Biochemist: A glutamate stands out on one strand of our target, the bacterial small ribosomal subunit protein uS17, with a nanobody's CDR2 loop gathered around it.

The target sequence is: MANEQQTQKTQRGRRKERIGVVVSNKMDKTITVAVERLVKHPLYGKYIKRTTKLMAHDEHNEANEGDVVRIMETRPLSKHKRWRLVEIIERAKKIQREETP

The starting nanobody is: QVQLQESGGGLVQPGGSLRLSCAASGFTFGGYYMSWVRQAPGEGREWVSSIFRYTGAAYYADSVKGRFTIARDNVKNTLYLLMDSLKSDDTAVYYCARFSFRERRYSWGQGTQVTVSS

Modelled complex:
């Protein structure tokens, strides 16, 4: 309900997308992404907030801890990896000193 | 205008503790994903910790896990970083950062210096 909708620019597929923060990239080609969701309570009808960790494939080891990323549901790539990195929205490590033109 | 102002840095001995604060203004603080990021001399910026806007769930880089605690006070519009068991490797400028999903970018504070030295 209170989530951002800016990531729905492409044609809708059947695969789900999530936005979250990379909290681990220790494994080769694998990131752990923490995602916050609002879920409706089945009994009271009130929204409750849930956080979950999702494992996603990062083919080129591009994402670093703290990056905000978009991941997409995919066929299982391993026993726990059912998501794939599709975009690094913003890096936490903006490494270079900024020079404005 | 978004403003983030860090404070609470200083000189401490190894094993010491500090509490950093980030006073936020110019936006609705409780609706934003907040982070701490640090930059050591001669290095790029390194993510330290993040806290989610709704659940308050907190995540940490492995290098600080178990020693640092991120917290937020949405009444005071303040983000905190409680640092225990400080090591010389923790010496850095610490920045408060707000992520905007709409603008798809971080906004940064000015930073506060933490120096861990014997």
């Amino acid at each position: 309900m209170a989530n951002e909708q800016q990531t729905q620019k492409t044609q809708r597929g059947r695969r789900k997308e999530r936005i979250g923060v990379v909290v681990s990239n220790k494994m080769d080609k694998t990131i752990t992404v923490a995602v916050e969701r609002l879920v409706k309570h089945p009994l009271y009808g009130k929204y409750i907030k849930r956080t979950t960790k999702l494992m996603a494939h990062d083919e080129h080891n591009e994402a670093n801890e703290g990056d905000v990323v978009r991941i997409m549901e995919t066929r299982p790539l391993s026993k726990h990896k059912r998501w794939r990195l599709v975009e690094i929205i913003e890096r936490a490590k903006k490494i270079q000193r900024e020079e404005t033109p | 205008q978004v403003q983030l102002q860090e404070s609470g840095g200083g000189l401490v001995q190894p094993g010491g503790s500090l509490r950093l604060s980030c006073a936020a203004s110019g936006f609705t603080f409780g609706g934003y994903y907040m982070s701490w990021v640090r930059q050591a001399p001669g290095e790029g910026r390194e993510w330290v910790s993040s806290i989610f806007r709704y659940t308050g769930a907190a995540y940490y880089a492995d290098s600080v896990k178990g020693r640092f605690t991120i917290a937020r006070d949405n009444v005071k519009n303040t983000l905190y970083l409680l640092m225990d068991s400080l090591k010389s490797d923790d010496t850095a400028v610490y920045y408060c950062a707000r992520f905007s999903f709409r603008e798809r970018r971080y906004s940064w504070g000015q930073g506060t210096q933490v120096t861990v030295s014997s």

Numbering runs sequentially along each chain, without an antibody scheme. How do the two meet?

Structural biologist: Nothing here comes from an assay; the structures and all effects on binding are computed predictions. Your glutamate is target E36, contacted by binder F52, Y54 and T55. Further along CDR2, Y59 rests against target V23, A34, T51 and K53. In CDR3, F99 covers target V68 and I89, Y106 lies against target V68 and E90, and R104 forms a salt bridge with target E87.

Biochemist: Each trial mutates the best binder so far, the parent sequence. Is Y59S with R105Y harmful or helpful to the complex?

Structural biologist: Harmful, by prediction. Serine removes the CDR2 ring covering target V23 and A34, while tyrosine removes a CDR3 positive charge near target K94. The variant has no reliable placement. Lost packing may outweigh any relief from repulsion, but the two mutations cannot be separated.

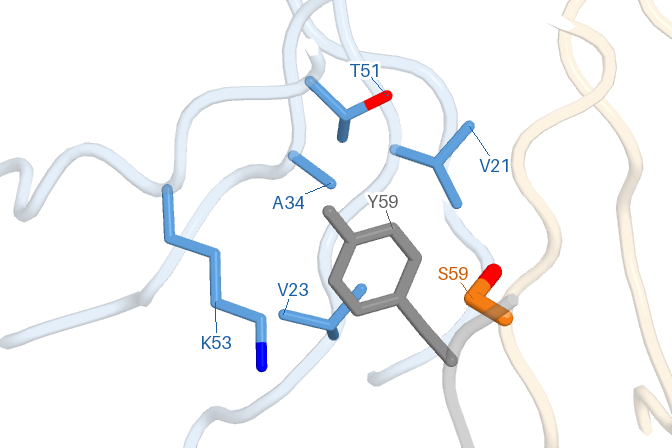
Binder Y59S beside target V23, A34, T51 and K53, with the old side chain gray, the new one orange and target residues blue. In every panel, a dashed line is a polar contact in that particular model; a bond that most other predictions lack is treated as absent in the text.

Biochemist: Good or bad for binding: F101G with R104K?

Structural biologist: Bad, in the model. In the parent's CDR3, F101 touches target E4 and I19, while R104 pairs with target E87 and leans on I89. The new contacts are uncertain. Glycine offers no side chain and loosens loops, and lysine keeps the charge without arginine's broad, flat tip, so either could contribute.

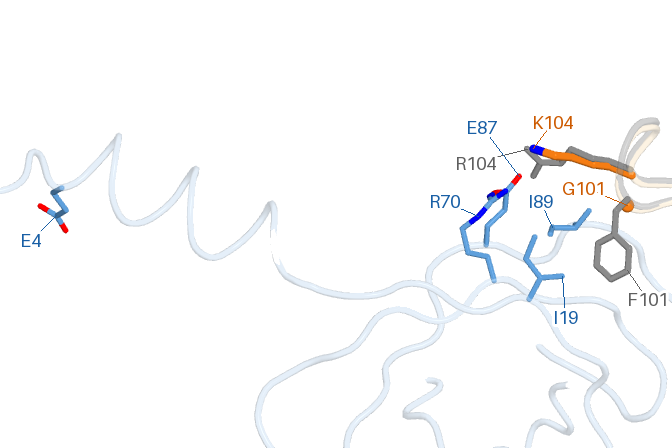
Binder F101G and R104K with target E4, I19, E87 and I89.

Biochemist: I only have budget for variants that improve binding. Does F52N with Y106I qualify?

Structural biologist: It doesn't; predicted binding goes down. Binder F52 spans target A34 through E36, and binder Y106 hydrogen bonds to the backbone of target G66. No dependable arrangement emerges without them, perhaps because both replacements offer less surface for packing.

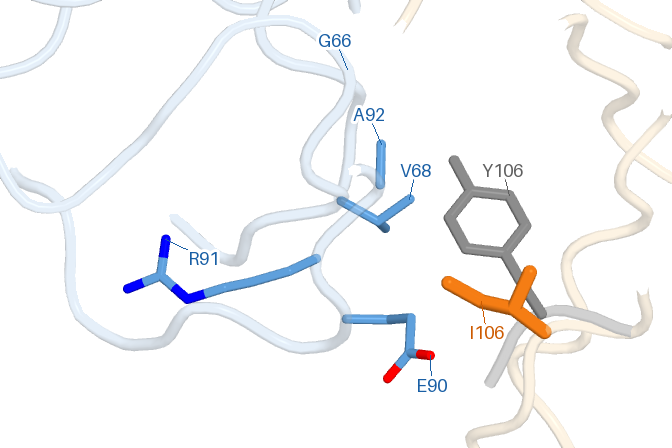
Binder Y106I, overlaid on the parent's pose, near target G66, V68 and E90.

Biochemist: I'm deciding whether to order Y54L with Y59F. Does it bind better or worse than the parent sequence?

Structural biologist: Better; modelled binding improves. Binder L54 keeps the backbone hydrogen bond to target E36, adds one to K49 and reaches L38. Binder F59 still covers target V23, A34 and K53, though it loses T51 here. Leucine plausibly suits its nonpolar neighbor, and neither tyrosine hydroxyl seems necessary. Both CDR2 mutations carry forward.

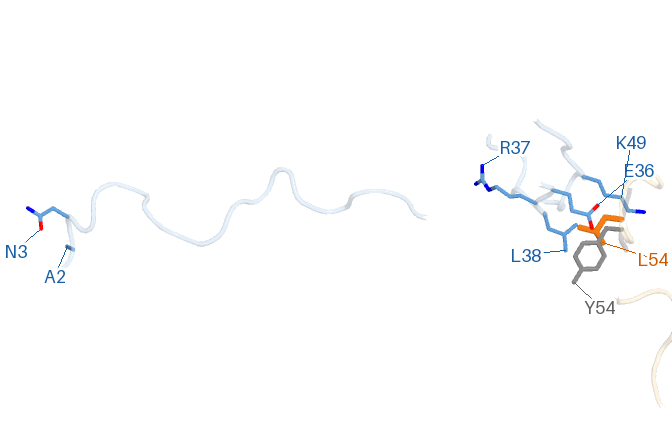
Binder Y54L beside target E36, L38 and K49.

Biochemist: So if I introduce L54P and F59T, does binding go down?

Structural biologist: Yes, it is predicted to drop sharply, leaving no trustworthy pose. Proline lacks an amide hydrogen and restricts the backbone, which could disrupt binder L54's bonds to target E36 and K49. Threonine is probably too short to replace the ring over target V23 and A34.

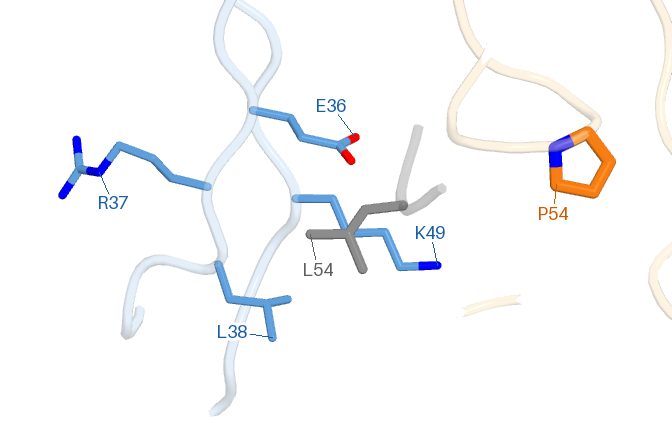
Binder L54P, overlaid on the parent's pose, near target E36, L38 and K49.

Biochemist: Were the binder to carry F59M and F99V, how would it fare?

Structural biologist: Likely far worse than the parent sequence. Binder F59 covers target V23 and A34, and F99 in CDR3 covers target V68, I89 and E90. Where the replacements sit is unresolved. Both remain hydrophobic, suggesting that ring shape or size matters in at least one place.

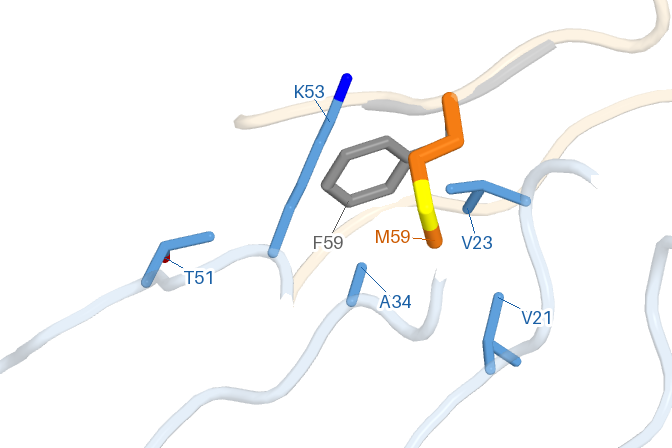
Binder F59M, overlaid on the parent's pose, near target V23, A34 and K53.

Biochemist: Is F52K with R104V harmful or helpful?

Structural biologist: Very harmful, the model predicts, and it cannot settle on a complex. Lysine might seem suited to target E36, but it sacrifices the ring lying along that strand and against T51. Valine cannot reproduce binder R104's salt bridge to target E87.

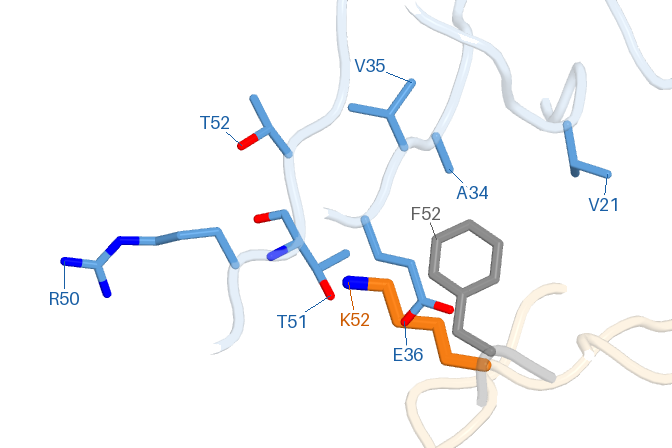
Binder F52K, overlaid on the parent's pose, near target A34, E36 and T51.

Biochemist: Good or bad for binding: F101W with R104F?

Structural biologist: Bad, as computed. Binder W101 keeps target I19 and adds V68. Binder F104 keeps target I89 and removes a like charge near R70, but gives up the E87 salt bridge. Binder F99 also loses target I89. The added rings may crowd their neighbor without repaying the lost charge pair.

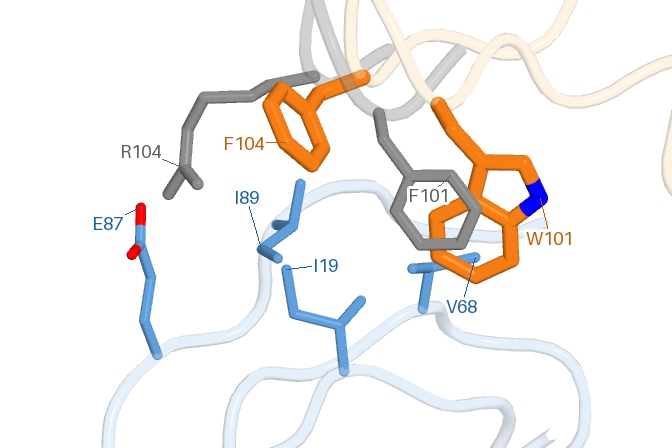
Binder F101W and R104F with target I19, V68, E87 and I89.

Biochemist: Does R53W with R104Y qualify for my improvements-only budget?

Structural biologist: It doesn't; expected binding falls. Binder R53 has a backbone hydrogen bond to target E36 in the parent, whereas W53 makes no lasting contact. Binder Y104 leaves target E87 and I89 for I19. Binder L54 also loses target E36 and L38, so the disturbance appears to spread along CDR2.

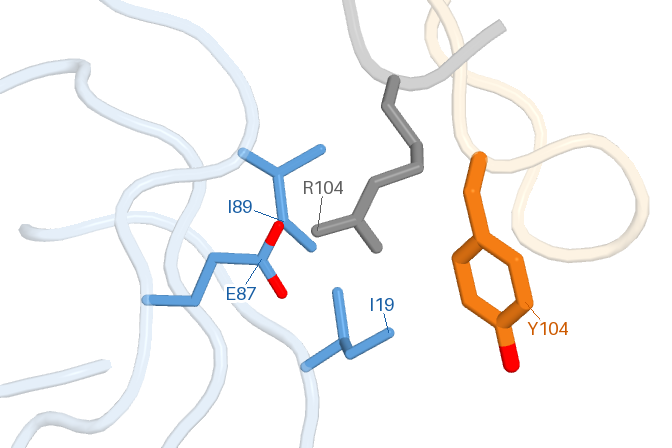
Binder R104Y with target I19, E87 and I89.

Biochemist: Suppose I order Y33R with R53K. Better or worse than the parent sequence?

Structural biologist: Much worse; predicted binding drops. Binder Y33, in CDR1, has no consistent target contact in this parent, and R53 bonds to target E36 through the backbone. The variant's position is uncertain, and those old contacts don't explain so large a loss.

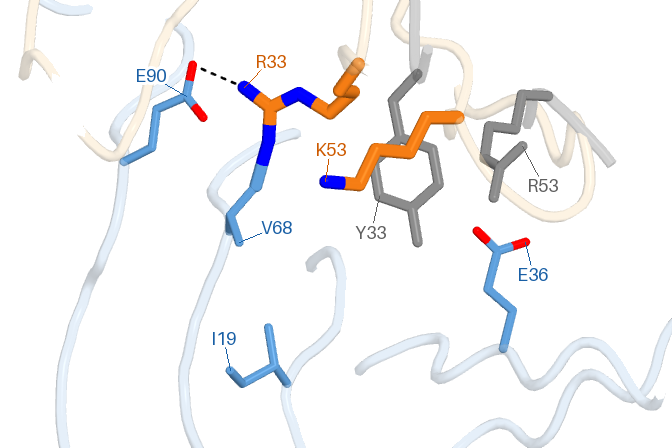
Binder Y33R and R53K with target I19, E36, V68 and E90.

Biochemist: If I introduce F52L and Y106F, does binding go down?

Structural biologist: No, it goes up in the prediction. Binder F106 loses the hydrogen bond to target G66, but keeps V68, A92 and the backbone bond to E90, and adds R91. Binder L52 retains only target E36, and L54 slips off target L38. The ring at 106 seems more useful than its hydroxyl, though the contacts don't fully explain the gain. Both mutations join the parent sequence.

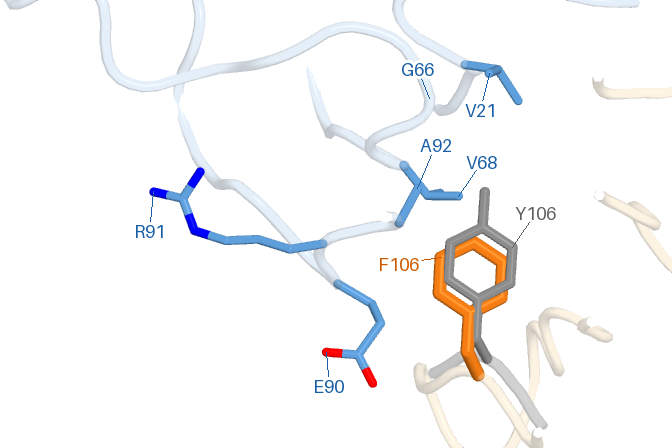
Binder Y106F with target G66, V68, E90, R91 and A92.

Biochemist: Were it to carry F101M and F106E, how would it fare?

Structural biologist: Likely far worse, with no clear binding geometry. Methionine could preserve the nonpolar contact with target I19. Glutamate, however, replaces a ring on target V68 with a negative charge near E90. That looks like the harsher change, although this trial doesn't isolate it.

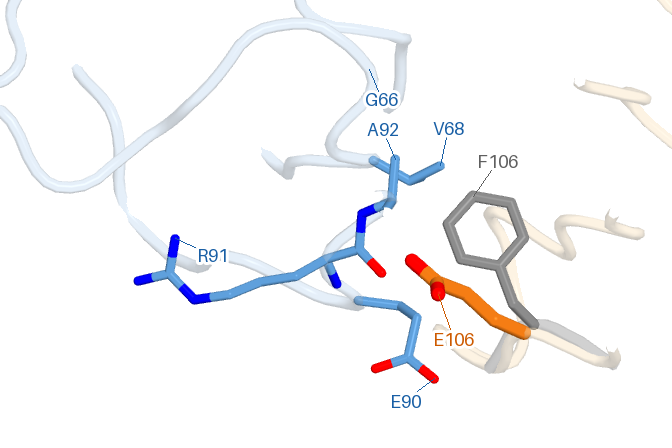
Binder F106E, overlaid on the parent's pose, near target V68, E90 and A92.

Biochemist: Is L52H with F106Y harmful or helpful to the complex?

Structural biologist: Strongly harmful, by prediction, and the new contacts can't be assigned. Tyrosine at binder 106 fits against target V68 in earlier parents, so suspicion falls on the polar histidine replacing leucine against target E36. Those parents have F52, however, so the combination could matter.

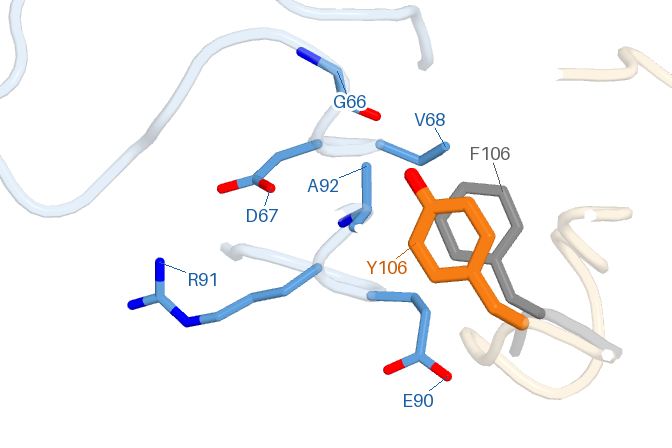
Binder F106Y, overlaid on the parent's pose, near target G66, V68 and E90.

Biochemist: Good or bad: S50L with L52I?

Structural biologist: Very bad, according to the model, which finds no convincing fit. Binder S50 in CDR2 only grazes target V21, and there may be no room for leucine. Isoleucine branches closer to the backbone than L52, which could alter how the loop meets target E36.

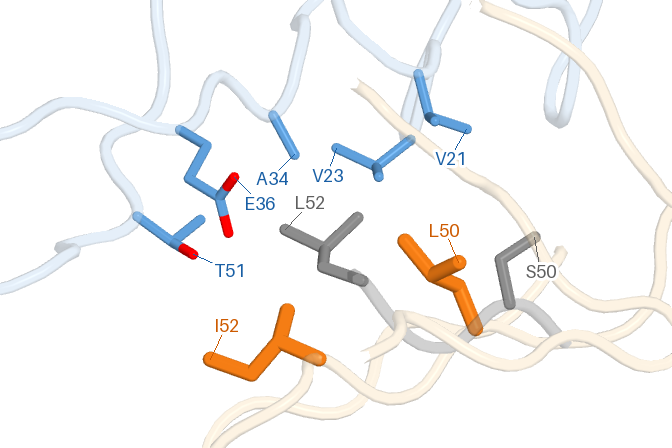
Binder S50L and L52I with target V21, A34, E36 and T51.

Biochemist: On the same budget, does L52S with R53G qualify?

Structural biologist: It doesn't; computed binding falls steeply. Both parent residues engage target E36, through packing and a backbone hydrogen bond respectively. The variant can't be placed with confidence. Shrinking both probably removes contact surface and leaves CDR2 too flexible.

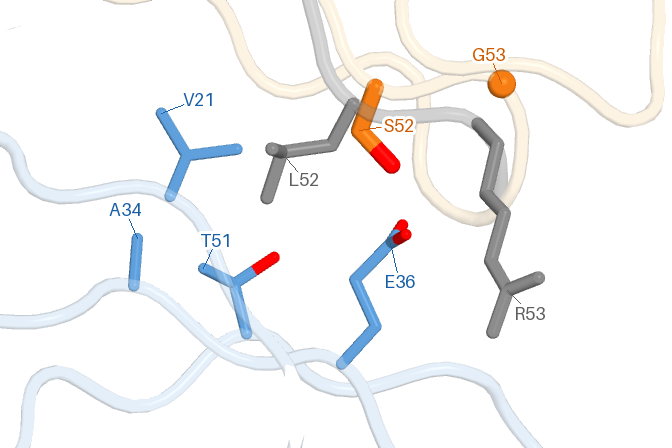
Binder L52S and R53G, overlaid on the parent's pose, near target A34, E36 and T51.

Biochemist: I'm considering ordering F99S with F106M. Better or worse?

Structural biologist: Far worse in predicted binding. The parent's two CDR3 rings share target V68 and E90, with F99 extending to target I89 and F106 to target R91 and A92. No reliable pose remains, plausibly because a small polar group and a flexible chain cannot cover that surface.

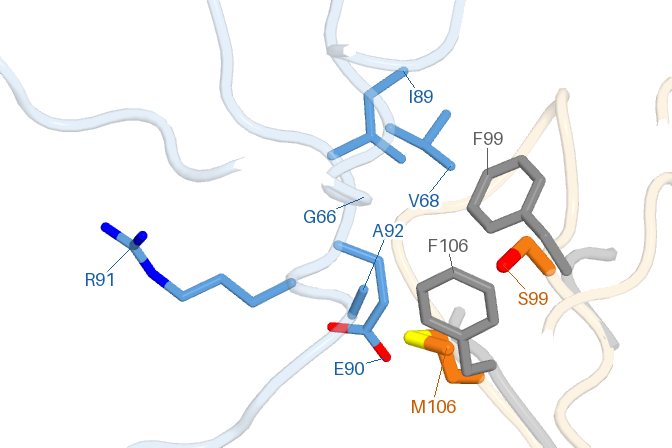
Binder F99S and F106M, overlaid on the parent's pose, near target V68, I89 and E90.

Biochemist: So if I introduce Y33L and R53P, does binding go down?

Structural biologist: No, it is predicted to rise. Binder 33 shifts from target V68, which the tyrosine touches in this parent, to V21, a natural partner for leucine. Binder P53 rests against target E36 in place of the backbone hydrogen bond. Proline may brace CDR2 in a useful shape, but the credit belongs to the pair, and both carry forward.

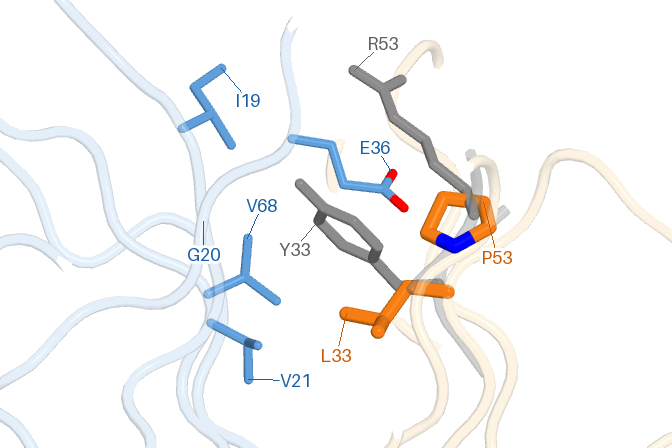
Binder Y33L and R53P with target V21, E36 and V68.

Biochemist: Were the binder to carry F29L and F101M, how would it compare?

Structural biologist: Likely better than the parent sequence. Binder M101 keeps target I19 and also reaches I89, perhaps because its flexible chain fits between the two isoleucines. Position 29 in CDR1 makes no steady contact before or after, though an indirect effect is possible. Elsewhere, binder W47 gains target V23 and binder L52 loses target T51. Both mutations are kept.

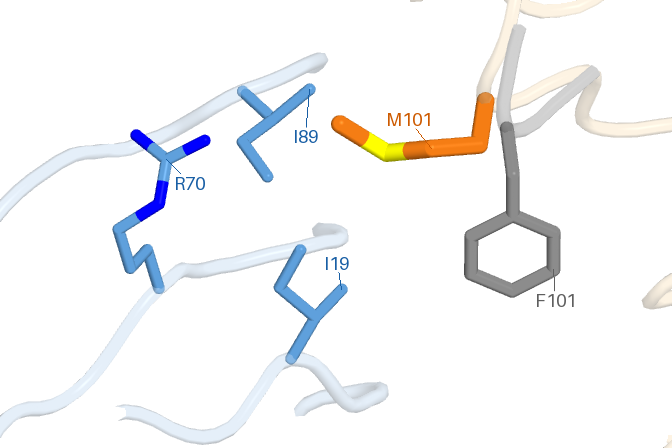
Binder F101M with target I19, R70 and I89.

Biochemist: Is T55K with F59Q harmful or helpful?

Structural biologist: Very harmful, as modelled. Binder T55 in CDR2 hydrogen bonds to target E36 and T51, a close fit that a long lysine is unlikely to reproduce despite its complementary charge. Glutamine puts a polar group where F59 covers target V23 and A34. The new contacts are undetermined, and the parent sequence stays.

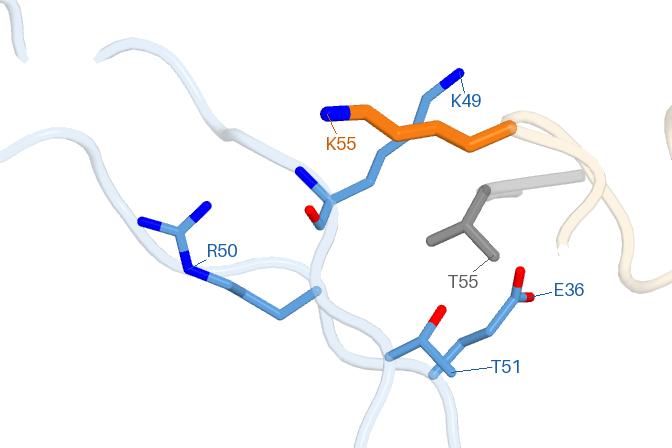
Binder T55K, overlaid on the parent's pose, near target E36, K49, R50 and T51.

Biochemist: Which design comes out best overall?

Structural biologist: The one carrying F29L, Y33L, F52L, R53P, Y54L, Y59F, F101M and Y106F. It is predicted to bind far better than the start, with a confidently modelled interface.

Its sequence is: QVQLQESGGGLVQPGGSLRLSCAASGFTLGGYLMSWVRQAPGEGREWVSSILPLTGAAFYADSVKGRFTIARDNVKNTLYLLMDSLKSDDTAVYYCARFSMRERRFSWGQGTQVTVSS

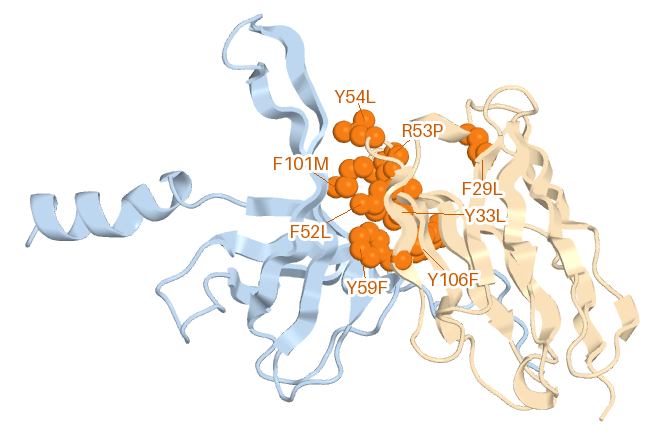
The whole final complex, with the target pale blue, the binder pale orange and side chains that differ from the start as orange spheres.

Biochemist: What does this target want from a binder?

Structural biologist: The predictions favor a CDR2 fitted closely around target E36, with L52 and P53 packing against it, L54 supplying backbone hydrogen bonds and the small, polar T55 bonding to target E36 and T51. They favor aromatic rings on two patches: binder F59 over target V23 and A34, and binder F99 and F106 around target V68 and I89 through A92.

Around these, binder L33, W47 and M101 provide nonpolar contact with target V21, V23 and I19 respectively. Salt bridges join binder R104 to target E87 and binder D62 to target K26.

The predictions disfavor losing the rings at binder 59, 99 or 106, replacing R104, putting polar residues or isoleucine at 52, or placing proline at 54 or lysine at 55. Because every trial changes two residues, these preferences for single positions remain inferences.